Mutating a minibinder against the ribosomal silencing factor RsfS

The target was bacterial RsfS, with the sequence: MDSKEKALKTAEFLHDKKAQDIKILELKELTIITDYFVICSAESTTQVKALAEYLQETMQQEGYKLYGIEGFSHAHWVLMDYGDVIVHIFLEETRRYYDLERLWLDAPRIQIEKITSDKSRAVYR

The starting binder had the sequence: QIILRFKDEDDEEVEKVLEEALAEGADDDDDDVDIFLEDPYFRFLARRIKRIPKEIKDEDELVAVLQILKEDILKFFKHLKEALSR

Co-folded model of the target and the binder:
Amino acid sequence: MDSKEKALKTAEFLHDKKAQDIKILELKELTIITDYFVICSAESTTQVKALAEYLQETMQQEGYKLYGIEGFSHAHWVLMDYGDVIVHIFLEETRRYYDLERLWLDAPRIQIEKITSDKSRAVYR
Amino acid sequence: QIILRFKDEDDEEVEKVLEEALAEGADDDDDDVDIFLEDPYFRFLARRIKRIPKEIKDEDELVAVLQILKEDILKFFKHLKEALSR
Repeated sequence: MDSKEKALKTAEFLHDKKAQDIKILELKELTIITDYFVICSAESTTQVKALAEYLQETMQQEGYKLYGIEGFSHAHWVLMDYGDVIVHIFLEETRRYYDLERLWLDAPRIQIEKITSDKSRAVYR
Repeated sequence: QIILRFKDEDDEEVEKVLEEALAEGADDDDDDVDIFLEDPYFRFLARRIKRIPKEIKDEDELVAVLQILKEDILKFFKHLKEALSR
């Protein structure tokens, strides 16, 4: 399985569930910990939990293994470990506070032209 | 302080690297360490350190990999301390 395709798939699912400010950081070549971070924001702890539950369900249906989940109860920062893709679901304020994007400033960002599927490949946006 | 339990001799070396990384990043005041230990990213890194050694049989390669992980842990710990100082 291509880790980039997995990262794009997680971003698509998060977008479908209305996650905000979705970013994909490529850590391949910078660390051995993982290949990609997928980072997004939510407005409330309820939304954080809903995003995490939705992602867990949809990724399980796609056959992806979840190696671990951290922070779900508190839901200010939920980390979902899919191996070569690590998903971070933050409350907006918590994301700005920890600023993982700054920690990995050297990581290339993967362009997310259209998360909403190939149906919208035309330019009318 | 030790956060992870390892199952065999290679796991003990990984624990030492993690302990050294945490000790080097911590002040004498344990408040910063307590916050770090509850951090989802730290818990994730701890799990990775347990998993990675299972695939490495060459001790020289294992040591090199653990040194890279130590650097990543220290990088994150310094970043976290900066965030907590705001």

All structures and binding effects described here were computed, and none was measured.

The first candidate placed leucine, tryptophan and valine at the binder's Arg43, Phe44 and Asp72, respectively. These mutations likely left complex formation unaffected. Trp44 kept the phenylalanine's contacts, reached target Thr34 and Phe37, and hydrogen-bonded to target Asp81. Leu43 still touched target Glu70, while Val72 gave up a hydrogen bond to target Thr31. Gains and losses may have cancelled, and the starting design remained the incumbent.

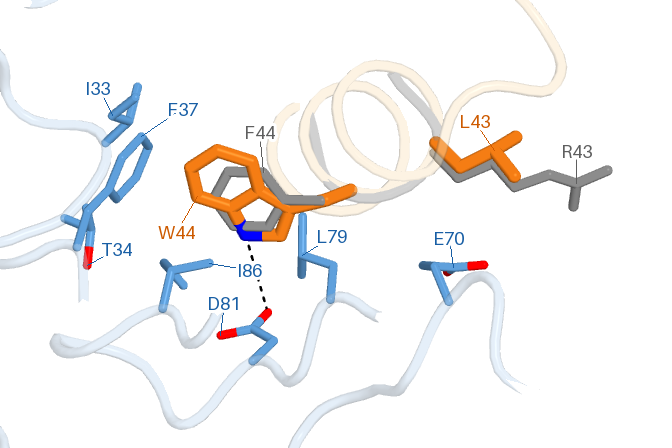
Tryptophan for Phe44 and leucine for Arg43 near target Phe37, Glu70 and Asp81, with old side chains gray, new ones orange and target residues blue. In every panel, a dashed line is a polar contact in that particular model; a bond that most other predictions lack is treated as absent in the text.

The next candidate had leucine in place of Ile68. Neither it nor the incumbent was predicted to be the better binder. Both isomers rested against target Ile32, suggesting that either shape served this hydrophobic contact. The incumbent stayed.

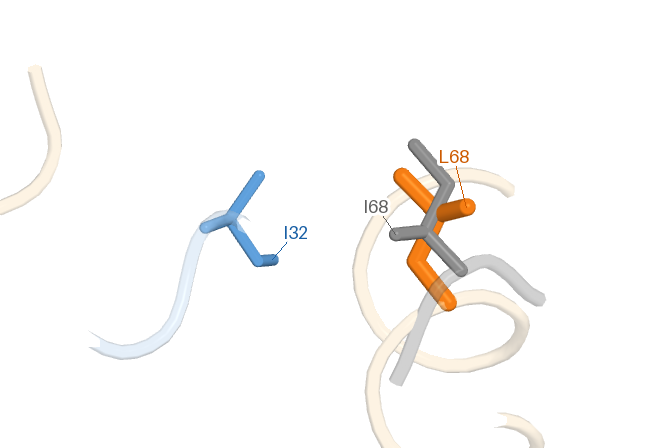
Leucine for Ile68 beside target Ile32.

Tryptophan in place of Arg47, lysine in place of Arg51 and phenylalanine in place of Asp72 followed. The predicted consequence was weakened binding. No reliable pose emerged, and the candidate was dropped. Arg47 had formed salt bridges with target Glu70 and Asp81, which tryptophan cannot do, but the other mutations may have shared the blame.

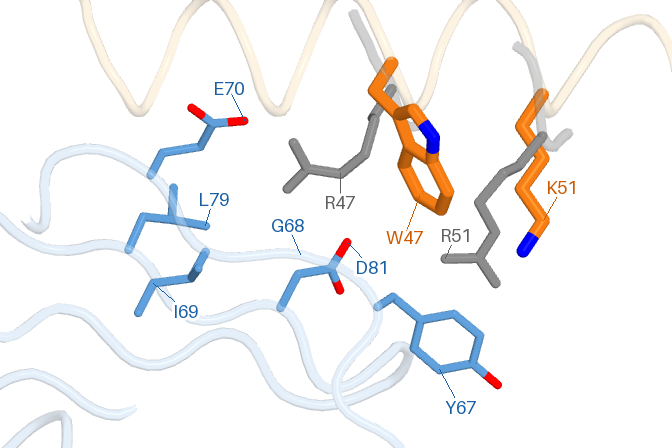
Tryptophan for Arg47 and lysine for Arg51 near target Tyr67, Glu70 and Asp81.

Valine in place of Pro53, in the binder's third helix, likely favored complex formation. Neither residue made lasting contact with the target, although binder Asp39 gained a hydrogen bond to target Tyr98. Proline lacks the amide hydrogen used in helical hydrogen bonding, so its removal may have steadied the helix. This candidate became the incumbent.

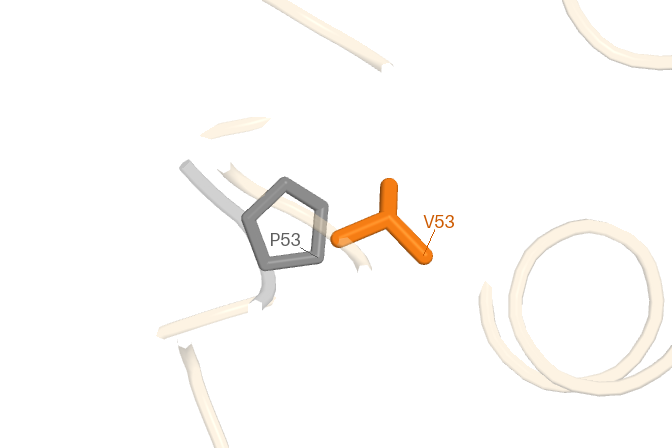
Valine for Pro53, with no target residue near enough to draw.

Another candidate combined asparagine in place of Pro40, leucine in place of Ile68 and isoleucine in place of Leu84. Of the two designs, the incumbent was predicted to bind better, and it was kept. Pro40 had lain against target Trp77, whereas Asn40 hydrogen-bonded to that residue's backbone. Leu68 made no stable contact, and Ile84 only grazed target Tyr97. The new polar bond apparently could not repay the lost nonpolar contacts.

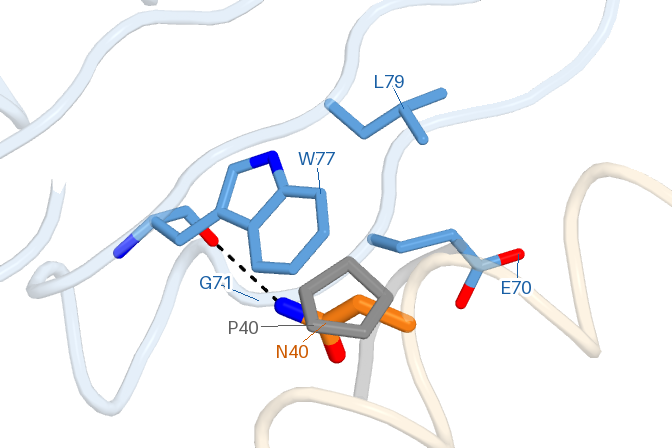
Asparagine for Pro40 near target Glu70 and Trp77.

Glutamine, tyrosine, methionine and tryptophan then replaced Asp39, Phe44, Arg47 and Ala83, respectively. Weakened binding was the computed result. The candidate had no trustworthy pose and was discarded. Methionine could not keep the salt bridge to target Glu70, and tyrosine may have pushed a hydroxyl toward target Ile33, Leu79 and Ile86, but no single cause was isolated.

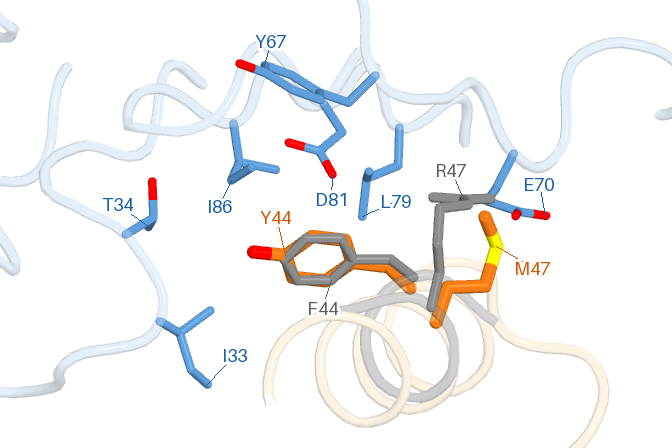
Tyrosine for Phe44 and methionine for Arg47 near target Ile33, Glu70, Leu79 and Asp81.

Isoleucine in place of Asp39, together with leucine in place of Ile68, likely favored complex formation. The loop residue at position 39 traded its hydrogen bond to target Tyr98 for contact with target Trp77, while Leu68 stayed against target Ile32. Since Leu68 alone had made little difference earlier, a hydrophobic side chain beside the indole was the likelier source of the gain. Both mutations were carried forward.

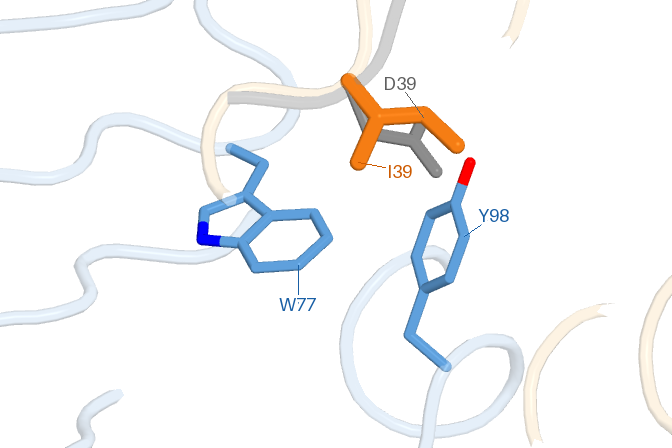
Isoleucine for Asp39 near target Trp77 and Tyr98.

The following candidate had leucine in place of Lys75 and asparagine in place of Phe76, both in the fourth helix. The incumbent was the better predicted binder of the pair and was retained. Phe76 had touched target Trp77, Leu100 and Leu103, but the small, polar asparagine reached only Leu103. Leu75 scarcely met that same leucine, which the lysine had lain against. The hydrophobic patch was probably left less well covered.

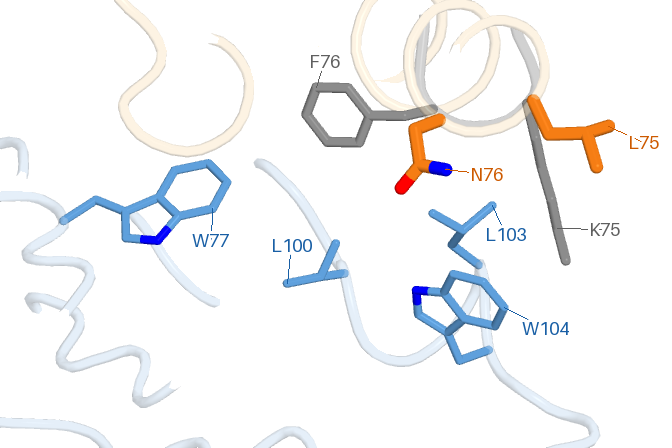
Asparagine for Phe76 and leucine for Lys75 near target Trp77, Leu100 and Leu103.

Lysine in place of Tyr41 and histidine in place of Arg47 came next. The expected consequence was greatly weakened binding. Lys41 hydrogen-bonded to the backbone of target Trp77 but lost the tyrosine's contact with target Phe37, and binder Ile39 and Pro40 parted from Trp77. His47 offered a hydrogen bond to target Asp81 where arginine had formed salt bridges with Glu70 and Asp81. Both the aromatic and the charged contacts appeared to suffer, and the incumbent stood.

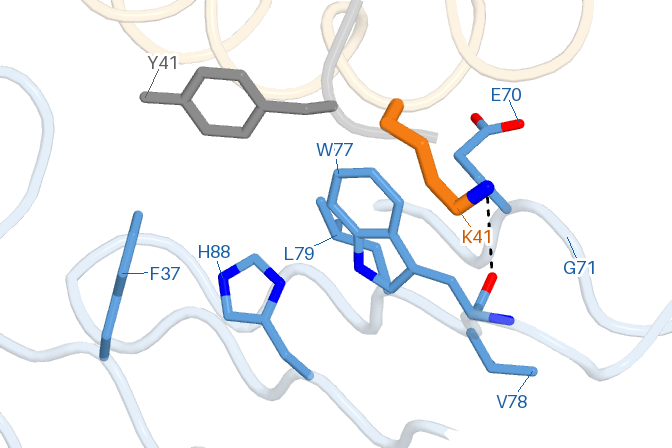
Lysine for Tyr41 near target Phe37, Trp77 and Leu79.

Glutamine in place of Arg43 likely had little effect on complex formation. Both side chains lay against target Glu70, so a positive charge seemed dispensable here. The mutation was not adopted.

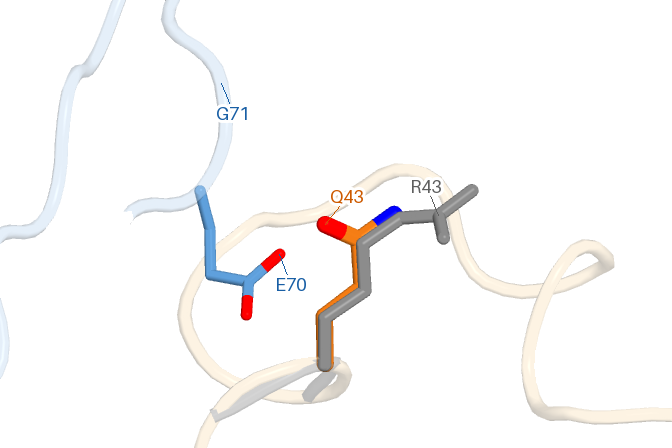
Glutamine for Arg43 beside target Glu70 and Gly71.

A further candidate carried leucine in place of Phe36, serine in place of Ile49 and isoleucine in place of Ala83. Compared with the incumbent, it was predicted to be the better binder. Ala83 had only brushed target Tyr97, whereas the larger isoleucine met both Tyr97 and Tyr98. Leu36 made no lasting target contact, Ser49 hardly reached target Ile33, and binder Phe76 and Leu84 lost contacts. Covering the tyrosines was a plausible explanation, though Ile83 was not tested alone. All three mutations entered the incumbent.

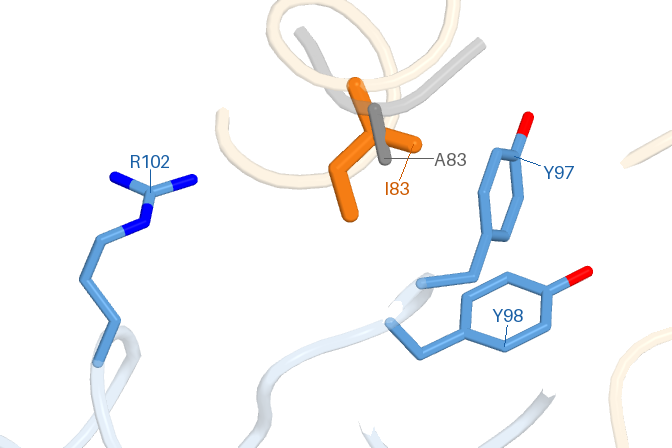
Isoleucine for Ala83 near target Tyr97, Tyr98 and Arg102.

Tryptophan in place of Phe44 was then tried by itself. The modelled consequence was preserved binding. The larger ring again reached target Thr34 and Phe37, and binder Tyr41 gained a hydrogen bond to target Trp104. However, binder Arg48 lost its salt bridge to target Asp81 and its hydrogen bond to the backbone of target Gly83, perhaps offsetting the gains. The incumbent kept its phenylalanine.

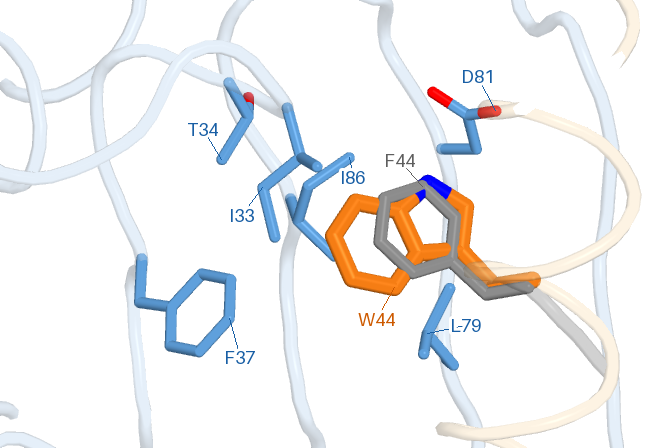
Tryptophan for Phe44 among target Ile33, Thr34, Phe37, Leu79, Asp81 and Ile86.

Alanine, phenylalanine, tryptophan and valine next replaced Asp27, Asp32, Phe44 and Asp72, respectively. This set likely favored complex formation strongly. Trp44 made its broader contacts and hydrogen-bonded to target Asp81. Val72 lost the aspartate's bond to target Thr31 but sat against target Ile33 and Trp104, suitable neighbors for a nonpolar residue. Binder positions 27 and 32 had no steady target contact. Trp44 and Val72 had brought no net gain in the first candidate, so the contacts did not fully explain the result. Removing acidic residues may have helped the fold or eased repulsion from the target's acidic groups. The whole set was carried forward.

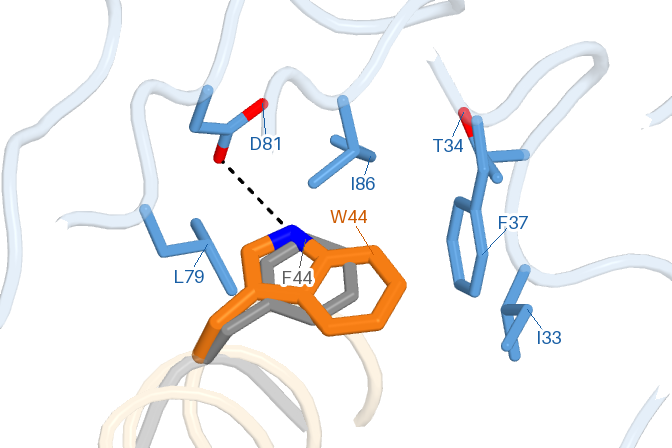
Tryptophan for Phe44 near target Ile33, Phe37, Leu79 and Asp81.

Tryptophans in place of Ile39 and Pro40 were then combined with valine in place of Tyr41 and glutamate in place of His79. Of the two designs, the incumbent was by far the better predicted binder, and it stayed. The candidate could not be placed reliably. Two bulky rings may have crowded target Trp77, and valine could not reproduce the tyrosine's hydrogen bond to target Trp104. Glutamate also put a negative charge near target Asp99, where His79 had bonded to the backbone. Any of these could have contributed.

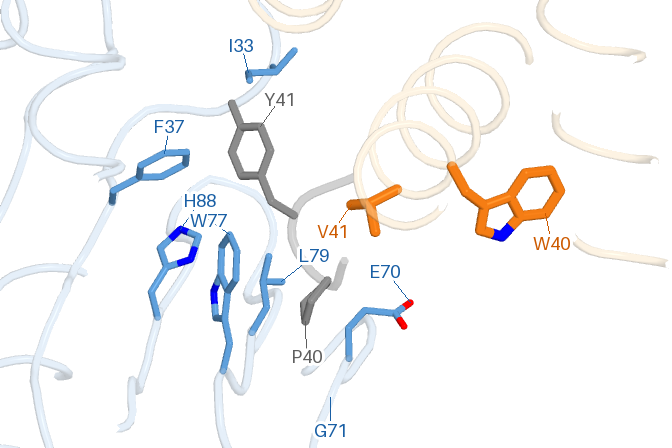
Valine for Tyr41 and tryptophan for Pro40, laid onto the earlier design's pose, near target Phe37, Trp77 and Leu79.

Leucine in place of Phe6 and arginine in place of Glu12 followed. The predicted consequence was essentially unchanged binding. Neither position, one in a loop and one in the first helix, engaged the target before or after, and the mutations were set aside.

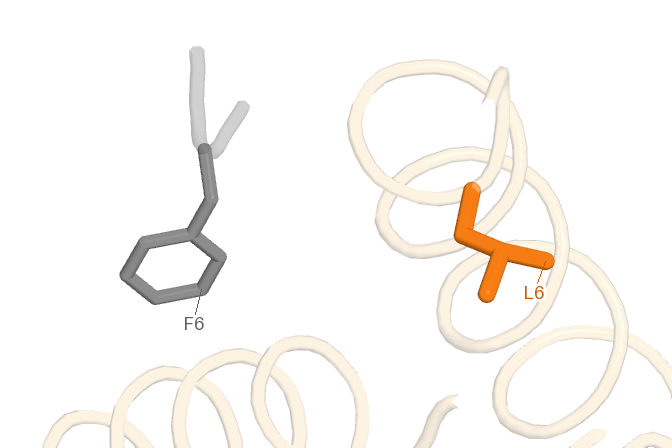
Leucine for Phe6, with the old binder laid onto the new pose and no target residue near enough to draw.

Proline in place of Glu9, with leucine in place of Arg43, likely left complex formation unaffected. Position 9 made no steady target contact. Leu43 kept touching target Glu70 without the arginine's salt bridge, again suggesting that this charge mattered little. The incumbent was retained.

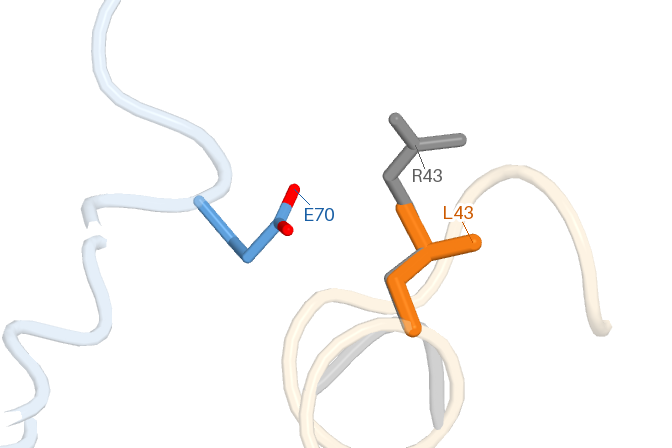
Leucine for Arg43 beside target Glu70.

The best design was therefore the incumbent carrying Ala27, Phe32, Leu36, Ile39, Trp44, Ser49, Val53, Leu68, Val72 and Ile83. It had a confidently modelled interface and was predicted to bind far better than the start. Its sequence was: QIILRFKDEDDEEVEKVLEEALAEGAADDDDFVDILLEIPYFRWLARRSKRIVKEIKDEDELVAVLQLLKEVILKFFKHLKEILSR

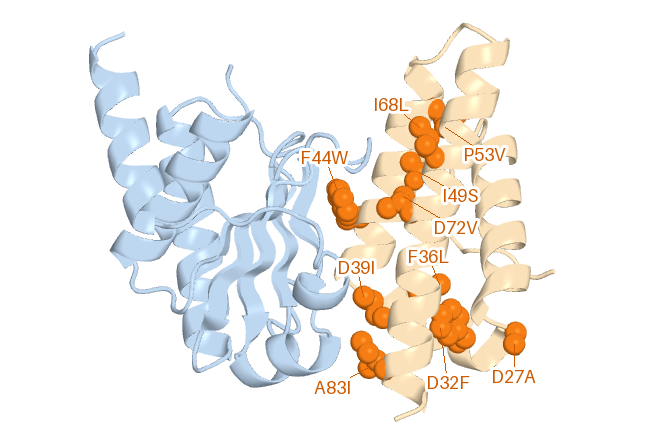
The whole final complex, with the target pale blue, the binder pale orange and side chains that differ from the start as orange spheres.

Overall, the predictions favored broad hydrophobic coverage of RsfS by the binder's third and fourth helices. Binder Ile39, Pro40 and Tyr41 gathered around target Trp77, with the tyrosine also bonding to target Trp104. Phenylalanine or tryptophan at position 44 suited the surface around target Ile33, Leu79 and Ile86. Aliphatic residues at binder positions 68, 72 and 83 met target Ile32, Ile33 and the Tyr97–Tyr98 pair, respectively. Among polar contacts, binder Arg47 paired with target Glu70, and binder His79 bonded to the backbone of target Tyr98 and Asp99. Position 43 was permissive, while a residue better suited to a helix than proline was favored at position 53.

The predictions disfavored candidates that replaced binder Pro40, Tyr41, Arg47, Phe76 or His79, although each was changed only alongside other residues. They particularly argued against giving up nonpolar contact around target Trp77, even in return for a new hydrogen bond to its backbone.